# A minibinder interface with a Streptomyces DUF2690 protein

The target is a DUF2690 domain-containing protein from an unclassified Streptomyces.

Target sequence: MSSRLLRTVLPLLLAASSSLLLTSNVHAASYDGQDPTYSGCAHGAYVAKSATDRYYSSTYGKTVSVQANLWYSPTCRTVWAVVDNTVPEQYWSGMGCNVWRNSDGKRYGCSRKTGTNEMISMMLNDKDVTSYATAWSYIGNDPHEMYARTGSF

Starting binder sequence: MARLTIEPEGDRVVYDLRVTDSKGNTQQFGLSTPEEKFTEEIHRAFLAFLEKKARDVLEGKAR

The predicted pose of the binder on its target:
Amino acid sequence: MSSRLLRTVLPLLLAASSSLLLTSNVHAASYDGQDPTYSGCAHGAYVAKSATDRYYSSTYGKTVSVQANLWYSPTCRTVWAVVDNTVPEQYWSGMGCNVWRNSDGKRYGCSRKTGTNEMISMMLNDKDVTSYATAWSYIGNDPHEMYARTGSF
Amino acid sequence: MARLTIEPEGDRVVYDLRVTDSKGNTQQFGLSTPEEKFTEEIHRAFLAFLEKKARDVLEGKAR
């Protein structure tokens, strides 16, 4: 009897805004929005910053965690976010992450890799600027949001 | 603008919310639950969580 509940579509609101194009750092942002693996930038990349939040769930009788990871490619001078989440897969849960650039506030959210409990964002150029990652995880029947924010790199 | 999809994927029900703010930044929020554990209560909890995330993005309060 609830088959109709799965077809909800949020109203689309068009926010027409005039943006003045600013060219600062635009020439260096050729990697913005590109996939770290497909671009080749993941080769030789490493976790530059990380942060972890932990929570004891009395409902599940264990401590779970979410970790935000800011990945950096020295080859491309780009960053991206990865969330790692220890909420067991048989529990219902949600998660997300973002990579943020401090200079202009640009960000990308993460997408789930099929068949995993991992999410990854597209890249931001991090040349001569700094960035950070955020991550969160939501635990279903013990409603609690874990949240982690890395330092900037 | 915001777009939510809810679709089965394997043995899970998957929620995918994509929110684009006025500066053109897009965030994606993903939630899922095993289909066999899917209930109206869980659905309402997921929608409430996703609505708050969408509101935070559109109001410039995303984190």

All structures here are computed, and every effect on binding is an estimate drawn from them that has not been tested by experiment.

## The binder's third strand and loops

The first trial introduces Q27H into the binder's third strand, and predicted binding is weaker than in the parent, the best design so far and for now the starting sequence. A flexible amide gives way to a stiffer imidazole ring. Neither version has a reliable placement on the target, so the loss cannot be traced to a contact, and the change is dropped.

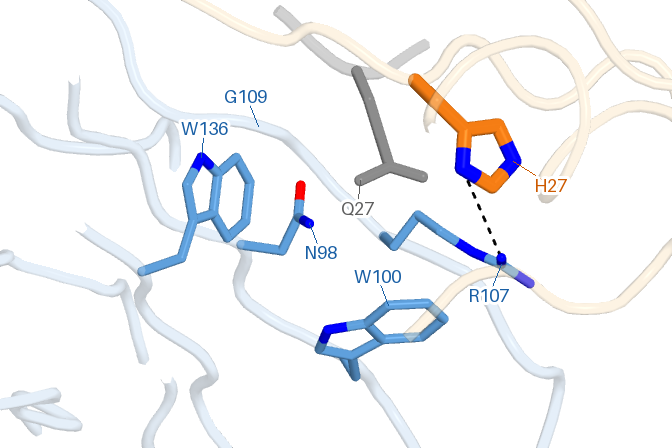
Binder change Q27H, with the old side chain in gray, the new one in orange, and target residues N98, W100, R107, G109 and W136 in blue. In every panel, a dashed line is a polar contact in that particular model; only those that persist from model to model count as bonds in the text.

Trial 2 makes the loop change S22A, which is predicted to be harmless but brings no gain. Alanine lacks the hydroxyl that serine can use for hydrogen bonding. The binder's position stays uncertain with or without that group, and the parent is retained.

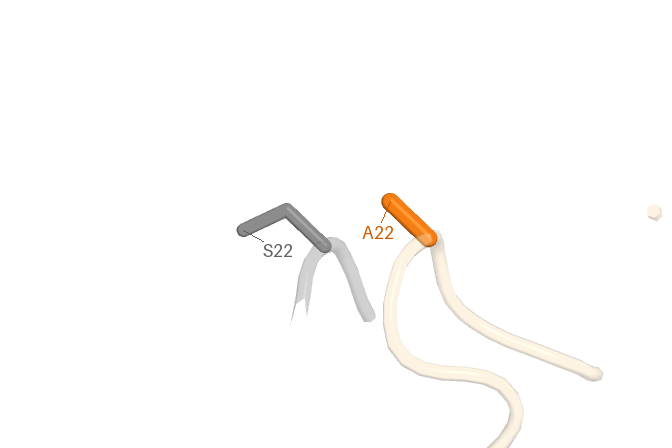
Binder change S22A, with no target residue near enough to be drawn.

With R3S/T33V, in trial 3, the calculation is essentially indifferent. The first strand loses a long, positively charged side chain, while the third exchanges a hydroxyl for a methyl group on a residue of similar shape. No defined binding mode emerges, and neither change is kept.

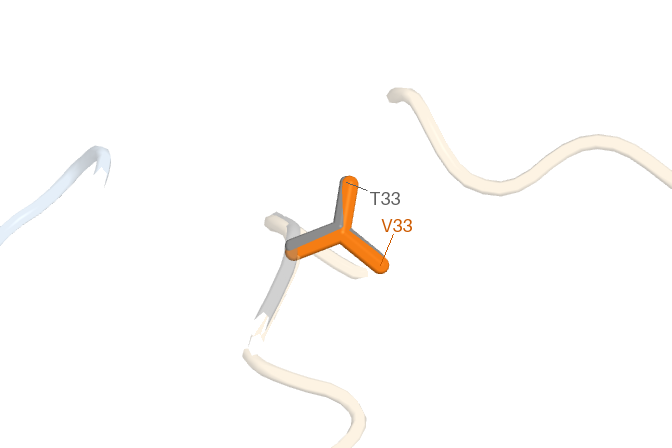
Binder change T33V, with the old binder superimposed on the new pose and no target residue within drawing range.

Trial 4 places R63K in the binder's C-terminal loop and leaves predicted binding about where it was. The parent's arginine has no contacts that can be trusted, whereas the lysine is modelled against target Y147. Lysine preserves the positive charge and has an aliphatic stem suited to lying on an aromatic ring, which may be why the exchange is tolerated. The parent keeps its arginine.

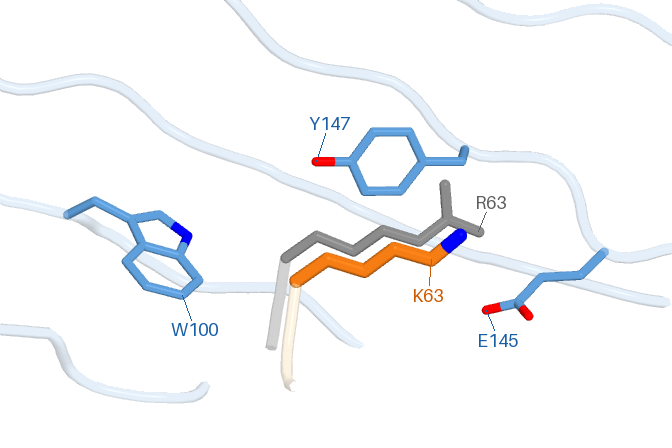
Binder change R63K beside target W100, E145 and Y147.

## The helix and the binder's strands

In trial 5, E40H alters the helix without appreciably altering the modelled strength of binding. A negative carboxylate is replaced by a mostly neutral ring, but neither can be assigned a partner on the target, because the docking remains unresolved. The change is not carried forward.

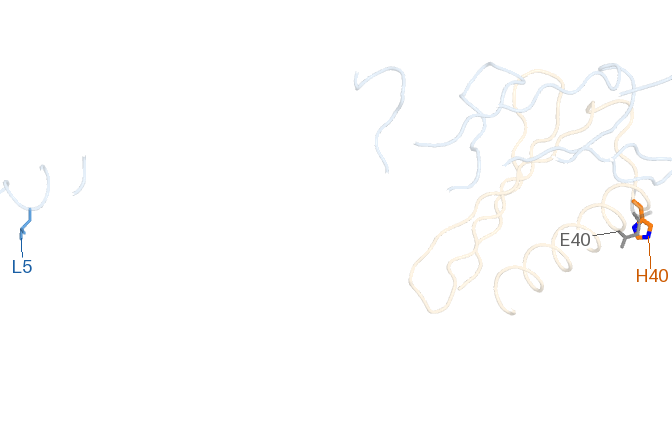
Binder change E40H, shown with target L5.

M1V, the change in trial 6, is neither favored nor disfavored by the calculation. Valine is branched at its β-carbon and generally suits a strand such as the one this residue begins. The binder nevertheless finds no settled position, and the parent stands.

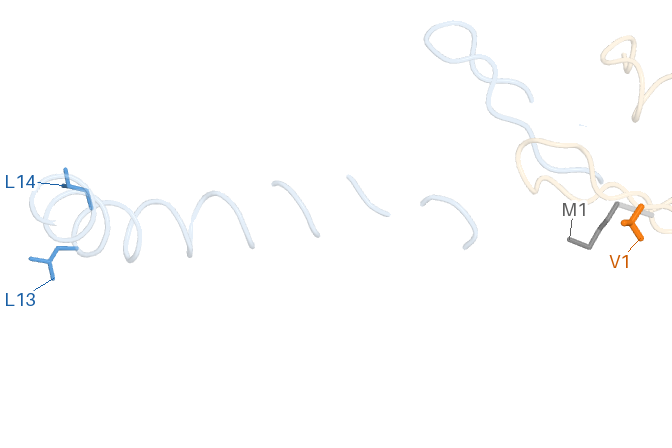
Binder change M1V, shown with target L13 and L14.

Trial 7 combines A2W/P34I, and the pair is predicted to destabilize the complex. A bulky indole enters the binder's first strand, and the third strand loses a proline that restricts its backbone. Either could disturb the local structure, but there are no dependable contacts before or after to show which matters. Both changes are discarded.

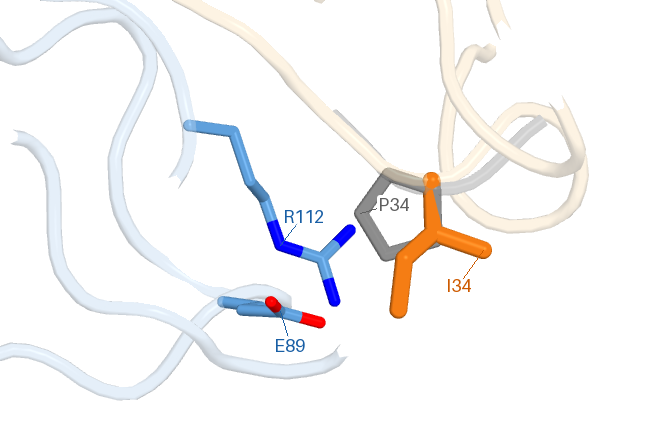
Binder change P34I near target E89 and R112, with the old binder overlaid on the new pose.

For M1L/L31Y, in trial 8, predicted binding is about the same as in the parent. The variant, unlike the parent, can be placed on the target. Binder L1 makes no consistent contact, while Y31, in the third strand, rests against target S93, G94, W136 and Y138. A tyrosine ring is a plausible partner for this patch of small and aromatic residues, yet the contacts come with no net advantage, and the pair is not adopted.

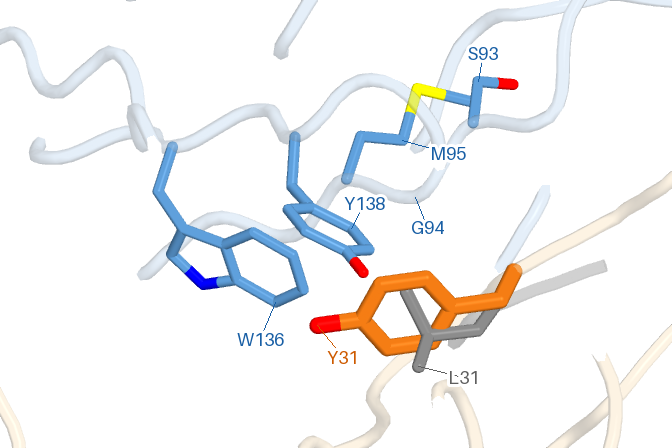
Binder change L31Y among target S93, G94, M95, W136 and Y138.

Trial 9 tests M1I/K53P, which the calculation disfavors. The first change is a modest hydrophobic exchange in the first strand, and the second puts proline into the helix, where it cannot donate the usual backbone hydrogen bond. Since the variants with valine or leucine at binder position 1 are tolerated, the proline is the likelier cause. This is only an inference, as it is not tested alone and neither complex is well defined. The parent is unchanged.

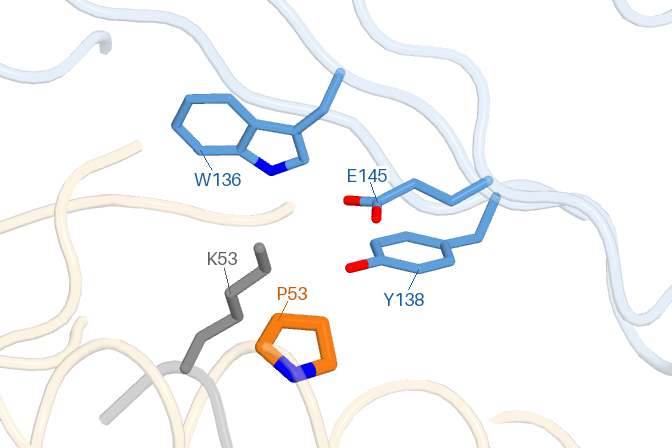
Binder change K53P, shown with target W136, Y138 and E145.

The loop change K37S, in trial 10, is predicted to be neutral. Trading a long cationic side chain for a short polar one leaves the binder's orientation as uncertain as before, so the starting sequence remains the parent.

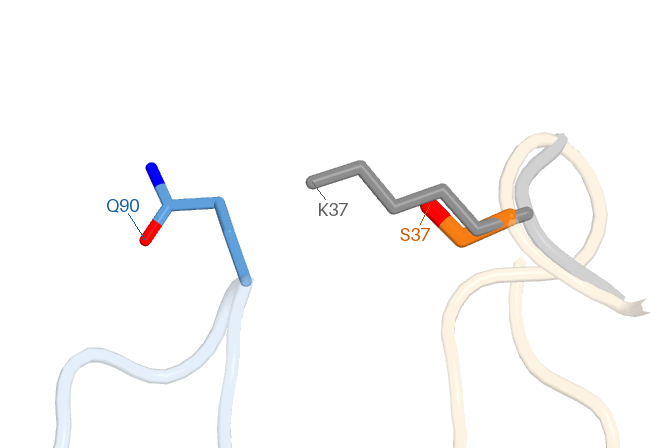
Binder change K37S next to target Q90.

## The third strand and the target's strands

Trial 11 introduces G30A into the third strand, and the modelled interface improves greatly. The binder now takes up a defined position, in which A30 only grazes target S93, G94, M95 and W136. Such light contact seems too little to explain so large an effect. A plausible reading is that replacing glycine limits the freedom of the backbone and helps the strand hold a shape that can pair with the target. Consistent with this, nearby binder S32 forms a main-chain hydrogen bond with target S93. The G30A design becomes the parent.

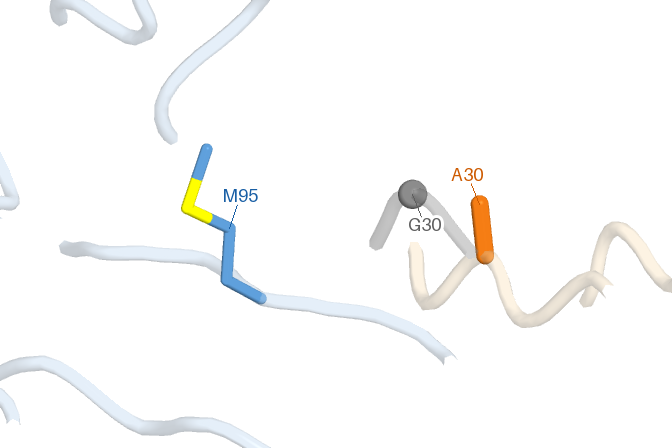
Binder change G30A beside target M95.

On this background, trial 12 adds T20I/Q27H, and predicted binding is much weaker. In the parent, binder T20 lies in the second strand without a lasting target contact, and Q27 leans against target R107. In the variant, the binder can no longer be placed with confidence. Q27H is also unfavorable alone in trial 1, so it may contribute, but an indirect effect of the more hydrophobic isoleucine cannot be excluded. The pair is rejected.

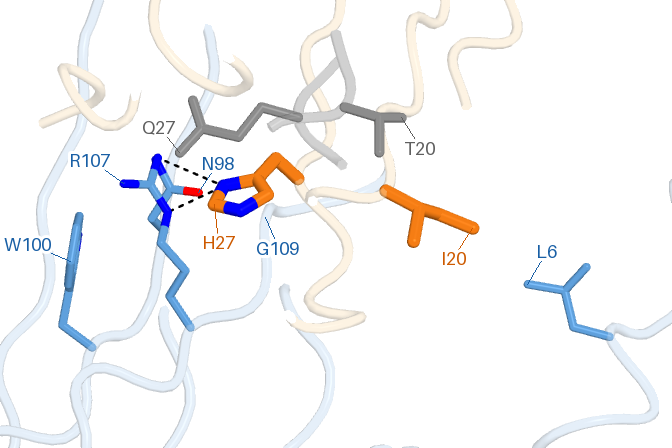
Binder changes T20I/Q27H, shown with target L6, N98, W100, R107 and G109.

Trial 13 makes the single change L31M, which is predicted to be very harmful. The parent's leucine, in the third strand, sits against target S93, W136 and Y138. Methionine keeps Y138 but otherwise meets target W92 and G94, and the binder shifts. Binder E9 gains a salt bridge to target R112, binder N25 reaches target R107, and the backbone of binder A30 bonds to that of target M95.

In exchange, binder S32 loses its main-chain bond to target S93, binder K37 its bond to the backbone of target Q90, and binder F46 its contact with target S93. The longer, unbranched side chain may favor a position that loosens the hold on this part of the target by more than the new contacts repay. The parent keeps L31.

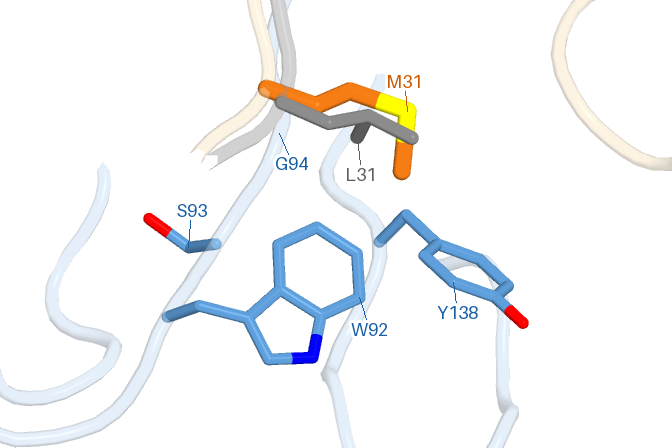
Binder change L31M with target W92, S93, G94 and Y138, the old binder being superimposed on the new pose.

In trial 14, the adjacent third-strand changes Q27H/Q28D are predicted to stabilize the complex substantially. Where binder Q27 only rests on target R107, H27 lies against both W100 and R107 of the target and forms a hydrogen bond to the arginine. An imidazole suits such a site, being both flat and polar. Binder Q28 has no persistent partner, whereas the shorter D28 fits against target G109 and C110 and hydrogen-bonds to the C110 backbone.

The binder also moves. Its E9 forms a salt bridge with target R112, and its R12 bonds to the backbone of target E89 and Y91. Meanwhile binder L31 leaves target W136 and Y138, and binder F46 leaves target S93. Because Q27H is disfavored in trials 1 and 12, the gain probably depends on D28, either directly or through a position that accommodates the histidine. Q28D is not tested alone, so these possibilities cannot be separated. Both changes join G30A in the new parent.

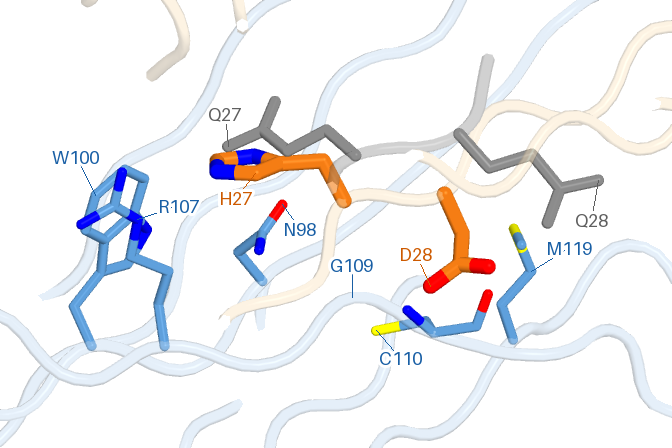
Binder changes Q27H/Q28D among target N98, W100, R107, G109, C110 and M119.

## The first strand and the C-terminal loop

Trial 15 pairs E9D/R63Y, and the modelled interface deteriorates sharply. In the first strand, binder D9 preserves the glutamate's salt bridge to target R112 and its contact with target T114, and adds a hydrogen bond to the backbone of target G115. At the C-terminus, binder R63 pairs with target E145 and lies against target Y147. Tyrosine gives up both, instead touching target W136 and bonding through its backbone to target T134, while binder A62 settles onto target W100.

Loss of the terminal side chain's positive charge is a reasonable explanation, and it agrees with the tolerance of lysine in trial 4, albeit on a different parent. A cost from shortening binder residue 9 remains possible, however. Neither change is retained.

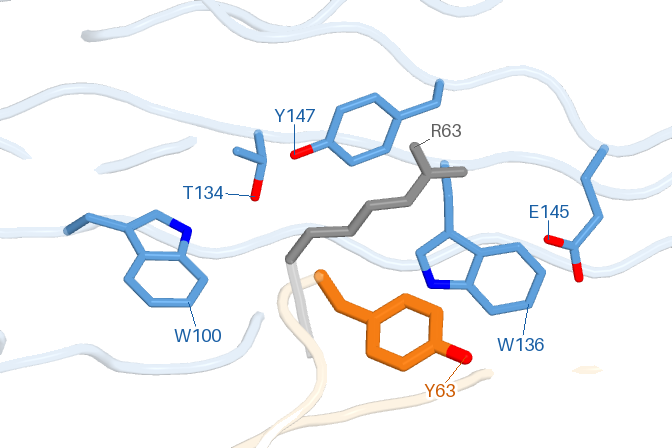
Binder change R63Y, shown with target W100, T134, W136, E145 and Y147.

Trial 16 introduces A62L into the same loop, and the calculation strongly disfavors it. Alanine and leucine both merely brush target W100, so the local contacts do not explain the result. The losses appear elsewhere: the backbone of binder K23 no longer bonds to target K106, and binder N25 loses both its contact with target K106 and its bond to the backbone of target R107. The larger side chain may disturb the seating of this region indirectly. A62 is kept.

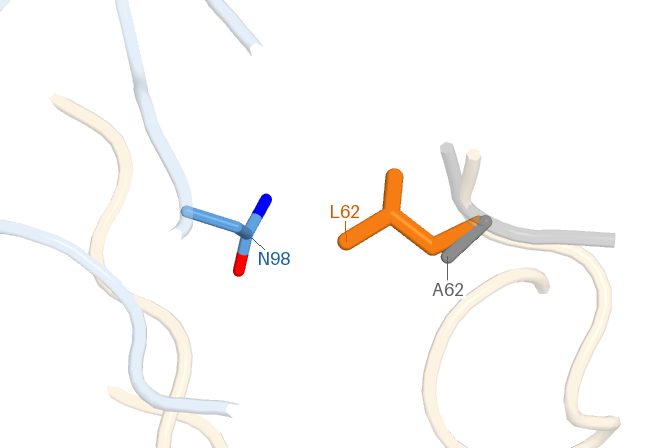
Binder change A62L near target N98.

## The interface as a whole

The best design overall is that of trial 14, carrying Q27H/Q28D/G30A. Its predicted binding is far stronger than that of the starting design, and its interface is modelled with confidence.

Final binder sequence: MARLTIEPEGDRVVYDLRVTDSKGNTHDFALSTPEEKFTEEIHRAFLAFLEKKARDVLEGKAR

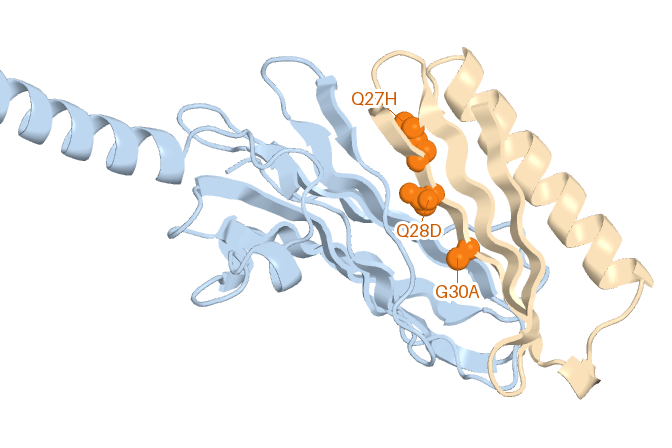
The whole final complex, with the target in pale blue, the binder in pale orange, and the side chains that differ from the start as orange spheres.

The predictions favor a binder whose third strand engages the target's backbone. Binder T26 makes main-chain hydrogen bonds with target R107 and G109, binder A30 with target M95, and binder S32 with target S93. The clearest single preference is for alanine over glycine at position 30, which in the final model also lies against target R112 and M119. Histidine at binder position 27, facing target W100 and R107, is favored only in the company of aspartate at 28, which reaches the backbone of target C110.

Around this strand, the favored model meets the target's aromatic residues with rings and long side chains. Binder F29, F49 and K53 cover target W136, with F49 extending to target Y138, while binder T33 and F46 rest on target W92. The charges are complementary: acidic binder residues at 9 and 16 pair with target R112, and basic ones at 53 and 63 pair with target E145. Most of these positions are not varied individually, so their preferences are inferred from the structure.

The calculations argue against methionine at binder position 31 and leucine at 62, where the small alanine is preferred. Less certainly, since each comes with a second change, they also argue against proline in the helix at 53 and tyrosine in place of the positive side chain at 63. Overall, they favor side chains that preserve the backbone pairing and the salt bridges around it, and a new contact counts for little when it costs the binder its seating elsewhere.